Student: The target is a zinc/iron-chelating domain-containing protein, with the sequence: MNDTSIIHPDVCSRCAVRGRTCCSVVSGDEEFCFPISIPEMNAIRSAGQGGDDSFVLVANTPGFVEQLGFLMPERDIEAAFPRQGSHWRLATTAQGECTFLGREGCLLDRSVRPIYCRLFPLWQFQGQLTWFTAAECLANEECGSLAAMIEAMNTSRTEVRGLFSEMCSKLGLEPDAKVKS

The starting minibinder is: MRRLREYVLVLDEETSIRIWKDGGKWYMLFRSPDTTERLEADEDLKVELLRAFREIVEEYFRRQ

Here is the predicted structure of the unmutated complex.
Amino acid sequence: MNDTSIIHPDVCSRCAVRGRTCCSVVSGDEEFCFPISIPEMNAIRSAGQGGDDSFVLVANTPGFVEQLGFLMPERDIEAAFPRQGSHWRLATTAQGECTFLGREGCLLDRSVRPIYCRLFPLWQFQGQLTWFTAAECLANEECGSLAAMIEAMNTSRTEVRGLFSEMCSKLGLEPDAKVKS
Amino acid sequence: MRRLREYVLVLDEETSIRIWKDGGKWYMLFRSPDTTERLEADEDLKVELLRAFREIVEEYFRRQ
Repeated sequence: MNDTSIIHPDVCSRCAVRGRTCCSVVSGDEEFCFPISIPEMNAIRSAGQGGDDSFVLVANTPGFVEQLGFLMPERDIEAAFPRQGSHWRLATTAQGECTFLGREGCLLDRSVRPIYCRLFPLWQFQGQLTWFTAAECLANEECGSLAAMIEAMNTSRTEVRGLFSEMCSKLGLEPDAKVKS
Repeated sequence: MRRLREYVLVLDEETSIRIWKDGGKWYMLFRSPDTTERLEADEDLKVELLRAFREIVEEYFRRQ
């Protein structure tokens, strides 16, 4: 018998059931969608869960690069995302929803779900664990502290730090030699 | 898929970072025990504003 999240529903699944999620983007804001790495796309494809229309190749605009640099100031963003280059992101429907969003949450197996999606709303900023607040996020609505958020997301501080590190590695984000931690 | 555009990062009880858009303008707020920095700009200047804001925030943490 598996004892993963089958006993306790994923807070993101409960969020999707109520009809509002963080798995959408307002038209015109696609520039600021978080990138997906090539290893992550390959894992989804190898699991048979994505196709040609699941991902979009887009330019590394100045706004995209600057926003990533703000969120990950210890990383060399321009080395991984040069201004003349491109990155992949998850595709959206005409209504702005992630194409992997189902009625009860993400349709991707958790093992191949993009790491950013597994982390959200948890984050790491300059070595400090923190979280995003977003009006549509049920975890934000139910939790008032980092400890409560970690418990609600059924994870640990060690796992969050490991996922953040793995995410950076898969995206090619190396420590910025000019920034001291 | 998650939005990068509008968020608040809560670092501790007295320290937070907020970036948001309202009425065609971008707003950026850094609150800390030592200072509060507020910037705003029209849409066509958002990249310059984000760069200026990032420099302010990074300098603060460099000095800590």

Tutor: Every structure and binding outcome here is a prediction, with no measurement behind it.

Student: Do the binder swaps Tyr7→Arg, Thr35→Gly and Glu58→Ala help, hurt or come out neutral?

Tutor: They are predicted to be neutral, so the starting design remains the running best. Tyr7, in the binder's first strand, rests against target Leu71 and Phe132, whereas arginine only grazes target Gln67 and Phe132. In the binder's helix, Ala58 gives up a contact with target Pro73, and position 35 has no lasting contact either way. The contacts don't explain why these losses are tolerated.

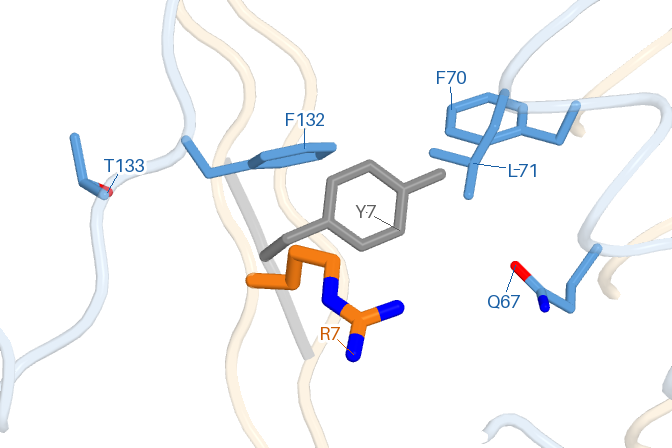
Tyr7→Arg, with the old side chain gray, the new one orange and target residues, including Gln67, Leu71 and Phe132, blue. Only one of the repeated predictions is pictured each time, with dashes for its possible hydrogen bonds; the description keeps to bonds found in a majority of the models.

Student: What is the net effect of Leu4→Phe?

Tutor: No net effect is predicted, and leucine stays. In this binder loop, both residues lie against target Phe32 and Gln67 and make a backbone hydrogen bond to Gln67. The larger ring also reaches target Phe34, Leu68 and Leu71, so there seems to be room for it, though touching more surface brings no evident reward.

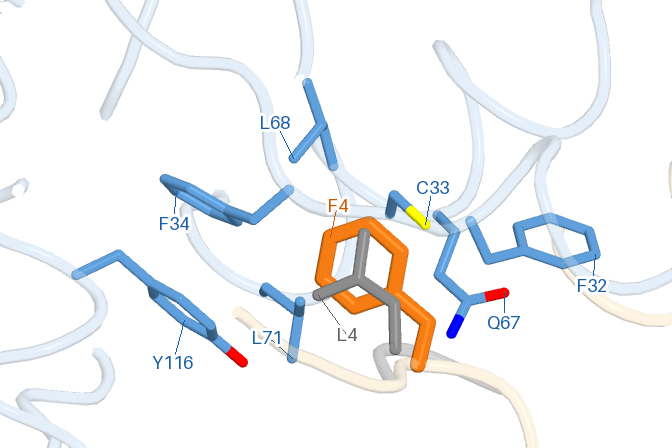
Leu4→Phe among target Phe32, Phe34, Gln67, Leu68 and Leu71.

Student: Does Leu11→Trp leave binding unchanged?

Tutor: No, predicted binding goes up, making this the running best. Tryptophan keeps this strand position against target Phe125 and Thr130, while a backbone hydrogen bond to target Gln128 gives way to a bond with the backbone of target Leu129. Binder Phe61 also gains contact with Gln128. The indole may help by offering both a broad nonpolar face and a hydrogen bond donor.

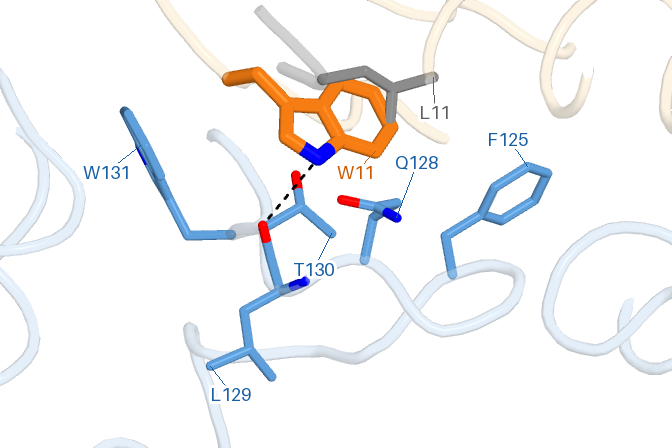
Leu11→Trp beside target Phe125, Leu129 and Thr130.

Student: How does the variant with Leu4→Met and Val57→Ile stack up against the running best?

Tutor: It falls behind in predicted binding, and neither swap is kept. In the running best's model, binder Leu4 just brushes target Phe32, and Val57 in the binder's helix leans on target Phe125. Neither replacement holds a steady contact. Even swaps between similar hydrophobic residues can upset a fit, though either could be responsible here.

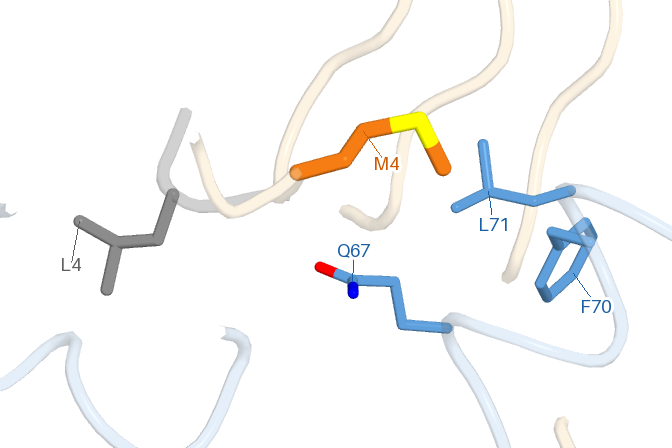
Leu4→Met near target Gln67, Phe70 and Leu71, with the old binder overlaid on the new pose.

Student: How would you rate Arg3→Ser with Lys46→Ala: helpful, harmful or neutral?

Tutor: Helpful, by prediction, and both carry forward. Neither long, positive side chain engages the target steadily in the running best. Ser3 in the binder's loop nestles against target Val25 and Asp29 and hydrogen bonds to the Asp29 backbone, while Ala46 in its helix meets target Glu66. Binder Leu4 also gains a backbone pairing with target Phe32. Smaller residues may allow a closer approach, but the credit can't be divided.

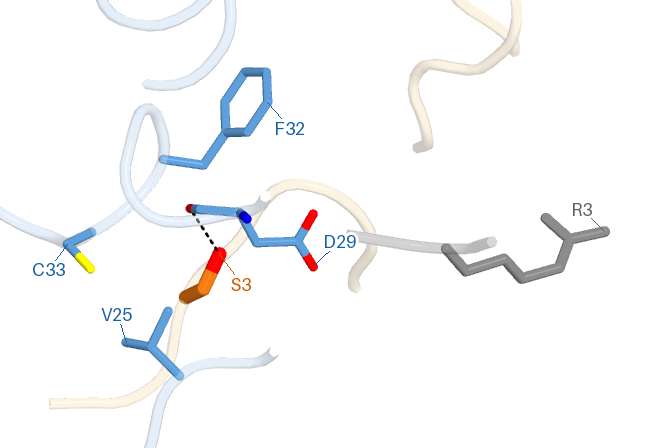
Arg3→Ser near target Val25, Asp29 and Phe32, with the old binder overlaid on the new pose.

Student: What do Arg5→Tyr, Val8→Thr and Ile17→Val do on balance?

Tutor: They give a net loss in predicted binding and are dropped. At binder loop position 5, tyrosine still touches target Asp29 and Phe32 but cannot replace arginine's salt bridge to Asp29. In the binder's strands, Thr8 keeps the backbone bond to target Thr133 but loses the packing, and residue 17 shifts from target Phe125 to Phe70. Binder Tyr7 also loses its hydrogen bonds to the target backbone. The missing charge pair is one plausible cause among several.

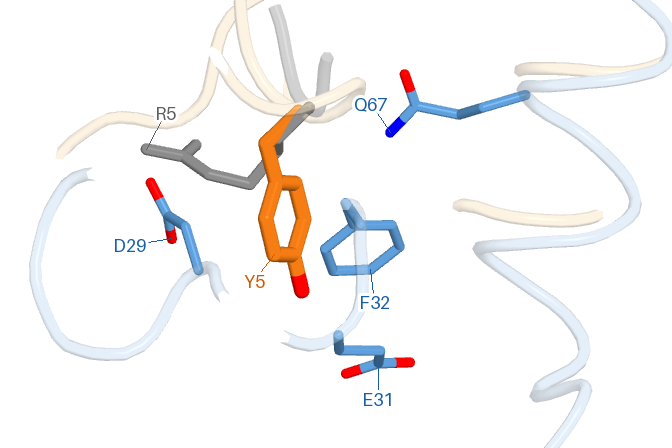
Arg5→Tyr beside target Asp29, Glu31 and Phe32.

Student: Is binding unchanged by Arg2→His and Glu6→Ser?

Tutor: No, it is predicted to rise, and both loop swaps join the running best. Binder His2 retains the backbone bond to target Cys22 and the contact with target Phe120. It meets target Tyr116 while giving up target Ala134 and a salt bridge to Glu136. Binder position 6 makes no stable contact before or after, and binder Ser3 now bonds to target Asp29 itself instead of its backbone. A compact ring may suit these aromatic neighbors, although neither swap is seen alone.

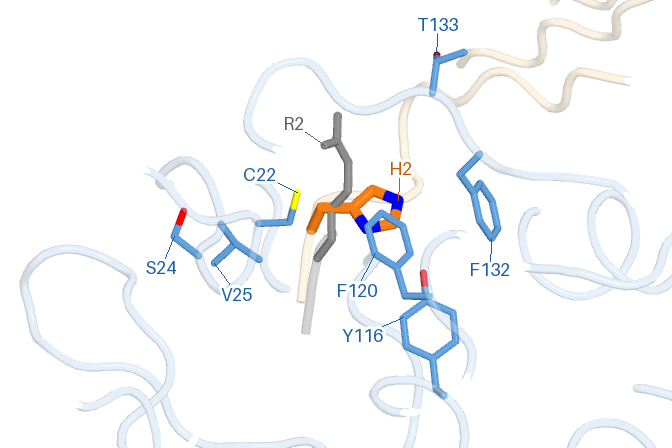
Arg2→His near target Cys22, Tyr116 and Phe120.

Student: Where does the variant with Tyr7→Val and Ala46→Phe stand against the running best?

Tutor: Far behind in the predictions, so it is set aside. Binder Val7 still touches target Leu71 and Phe132 but lacks tyrosine's hydrogen bond to the Leu71 backbone. Binder Phe46 reaches target Phe70 as well as Glu66, while binder Trp26 loses target Phe32. The cost could come from shrinking one side chain, enlarging the other, or both.

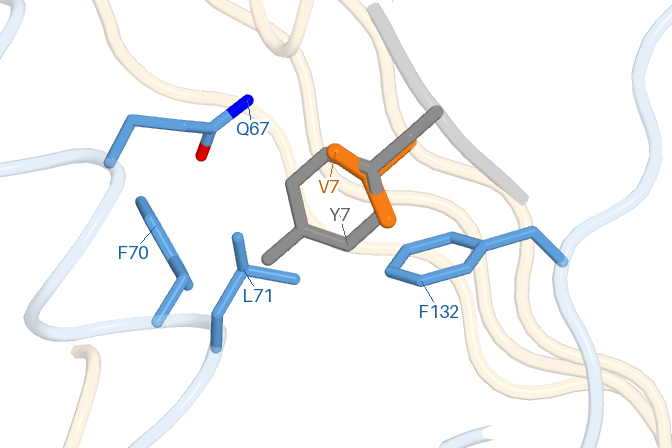
Tyr7→Val among target Gln67, Leu71 and Phe132.

Student: Do Glu43→Ala, Arg54→Lys and Phe61→Tyr help, hurt or make no difference?

Tutor: They hurt predicted binding, and the running best stands. Ala43 in a binder loop removes a negative charge near target Glu66, which looks favorable. In the binder's helix, however, Arg54 spans target Pro73, Gln126 and Val179, whereas lysine keeps only Gln126, and binder Tyr61 merely skims target Gln128. Binder Ser3 and Tyr7 lose hydrogen bonds too. These losses may outweigh any relief of repulsion.

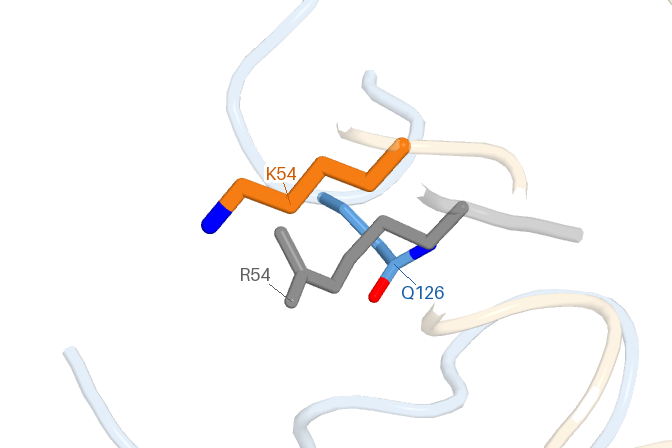
Arg54→Lys near target Gln126, with the old binder overlaid on the new pose.

Student: What is the net result of Tyr7→Met, Arg54→Lys and Glu58→Val?

Tutor: A loss in computed binding, so this variant is left behind. Binder Met7 lies against target Phe70, Leu71 and Phe132, without the hydrogen bond to Leu71. Binder Lys54 moves to Phe70, and binder Val58 settles against target Pro73 and Gln126. Binder Trp26 also loses its hold on target Glu66 and Phe70. The new nonpolar contacts apparently fail to make up for what goes.

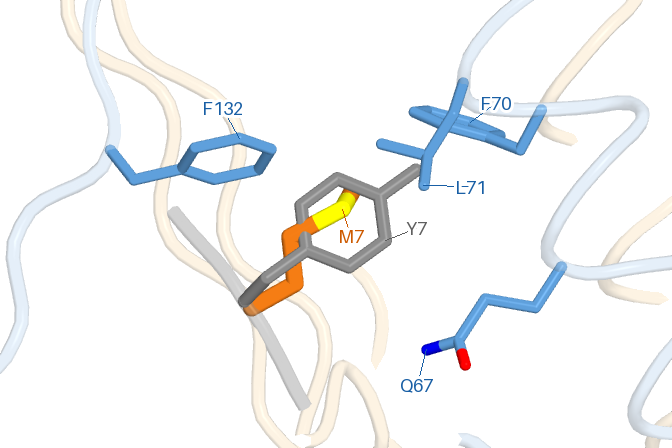
Tyr7→Met beside target Phe70, Leu71 and Phe132.

Student: Do Trp11→Ile, Ala46→Tyr and Arg54→Lys leave binding where it is?

Tutor: No, modelled binding goes up, and all three are kept. Binder Ile11 still covers target Phe125 and Thr130, though not Gln128. Binder Tyr46 leaves target Glu66 to lie against Phe32 and hydrogen bond to Gln67, and binder Lys54 again meets target Phe70. That lysine also appears in two losing variants, which hints that the other swaps matter more. Binder Tyr7 loses its bond to target Leu71 here too, so that bond seems dispensable.

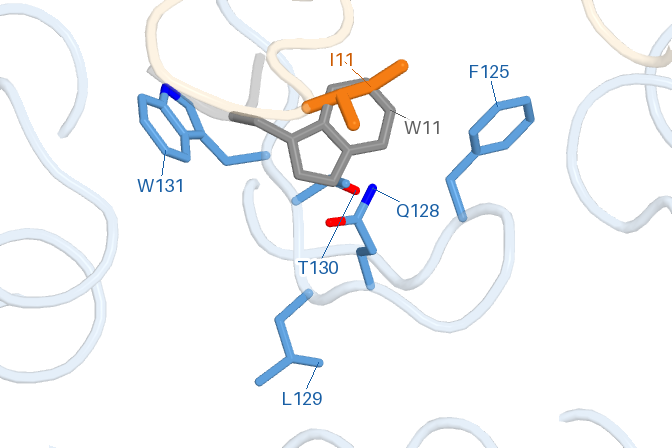
Trp11→Ile beside target Phe125, Gln128 and Thr130.

Student: How does the variant with Val8→Glu, Leu29→Val and Ala41→Gly compare?

Tutor: It comes out ahead in predicted binding and becomes the running best. Binder Glu8 preserves the backbone pairing and packing with target Thr133 and adds a hydrogen bond, plausibly because a carboxylate suits threonine's hydroxyl. Binder strand positions 29 and 41 have no steady target contact in either form, but could act through the fold. Binder Lys54 also gains a bond to the backbone of target Gly69, while the binder's opening loop sheds some contacts.

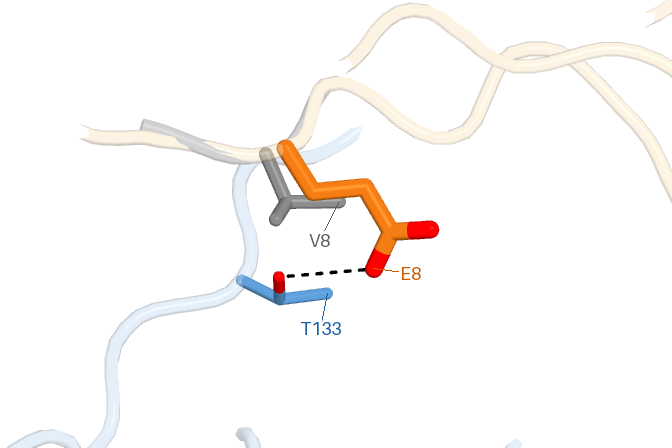
Val8→Glu next to target Thr133.

Student: How do you rate Tyr7→Phe with Tyr46→Phe?

Tutor: They hurt, according to the prediction, so both tyrosines stay. Binder Phe7 keeps target Leu71 and Phe132 and adds Phe70, while binder Phe46 keeps target Phe32 but loses Gly63. Only the hydroxyls are removed, so at least one seems useful. Neither shows a hydrogen bond to the target in the running best, leaving the reason uncertain.

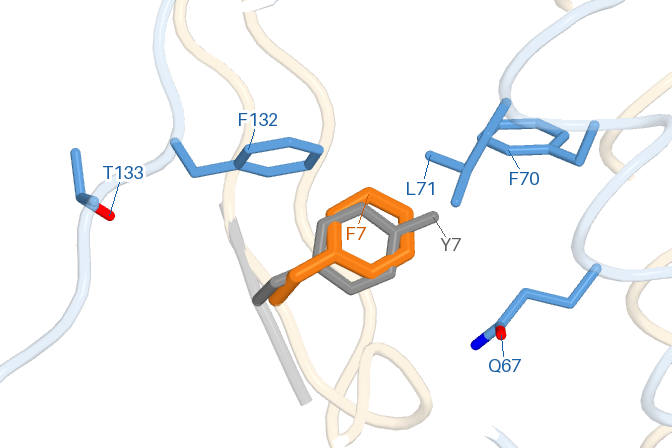
Tyr7→Phe among target Phe70, Leu71 and Phe132.

Student: What is the overall effect of Ser3→Glu, Lys54→Pro and Glu58→Asp?

Tutor: A large loss in predicted binding, and none is kept. The variant can't be placed reliably on the target, so its contacts are unknown. Binder Ser3 bonds to the backbone of target Asp29, where glutamate would bring bulk and a like charge. Proline could distort the binder's helix where Lys54 holds target Gly69 and Phe70. Binder Glu58 has only glancing contacts to lose.

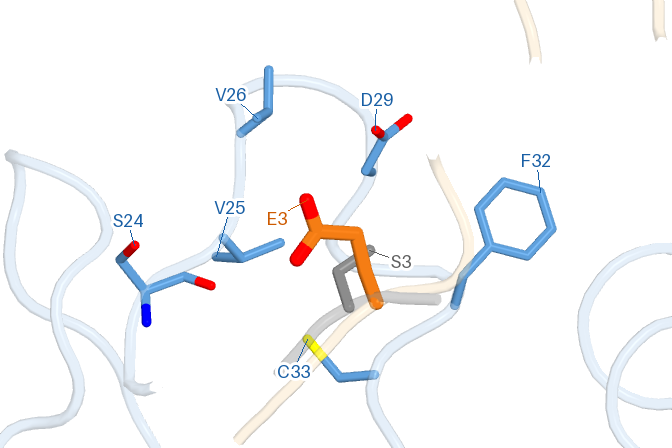
Ser3→Glu with target Val25, Asp29, Phe32 and Cys33.

Student: Does binding stay the same with Val10→Ile and Arg51→Asn?

Tutor: Yes, it is predicted to be about the same, and the running best is retained. Binder Ile10 keeps its backbone pairing and packing with target Trp131 and also reaches Thr133. Asn51 in the binder's helix still touches target Glu66, losing both the salt bridge to it and a repulsion from target Arg83. Those changes may cancel.

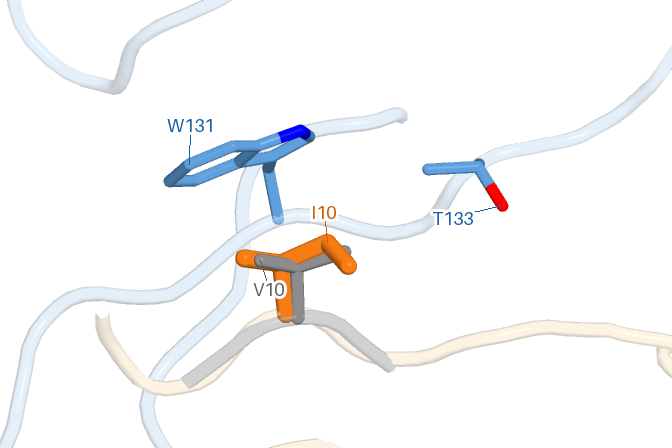
Val10→Ile beside target Trp131 and Thr133.

Student: Which design is best overall?

Tutor: The one carrying Arg2→His, Arg3→Ser, Glu6→Ser, Val8→Glu, Leu11→Ile, Leu29→Val, Ala41→Gly, Lys46→Tyr and Arg54→Lys. It is predicted to bind far better than the start, with a confidently modelled interface: MHSLRSYELVIDEETSIRIWKDGGKWYMVFRSPDTTERLEGDEDLYVELLRAFKEIVEEYFRRQ

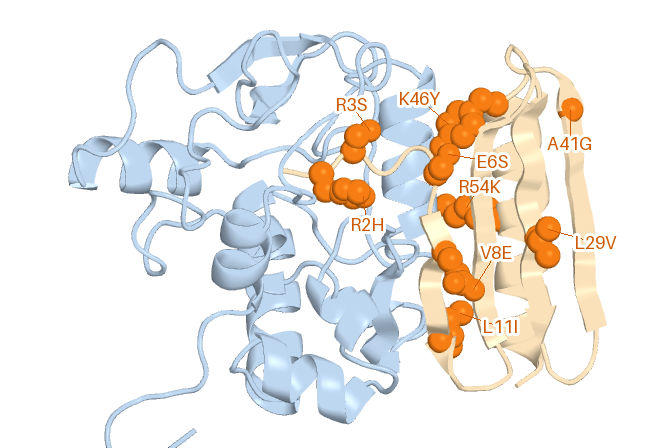
The final complex, with the target pale blue, the binder pale orange and side chains that differ from the start as orange spheres.

Student: So what does this target want from a binder?

Tutor: The predictions favor a strand that pairs with the backbone of target Trp131 and Thr133 through binder Val10 and Glu8, with hydrophobic residues at binder positions 9 and 11 against target Phe125. In the binder's opening loop, they favor a small polar residue at 3 and a positive one at 5 near target Asp29, with leucine or phenylalanine at 4. Nonpolar binder residues 17, 19, 50 and 53 cover target Phe70. Tyrosines suit binder position 7, against target Leu71 and Phe132, and position 46, against target Phe32.

They disfavor removing both tyrosine hydroxyls, and the largest predicted losses come with binder Val7 plus Phe46, and with Glu3 plus Pro54 and Asp58. Most swaps come in groups, so these preferences are firmer for combinations than for single residues.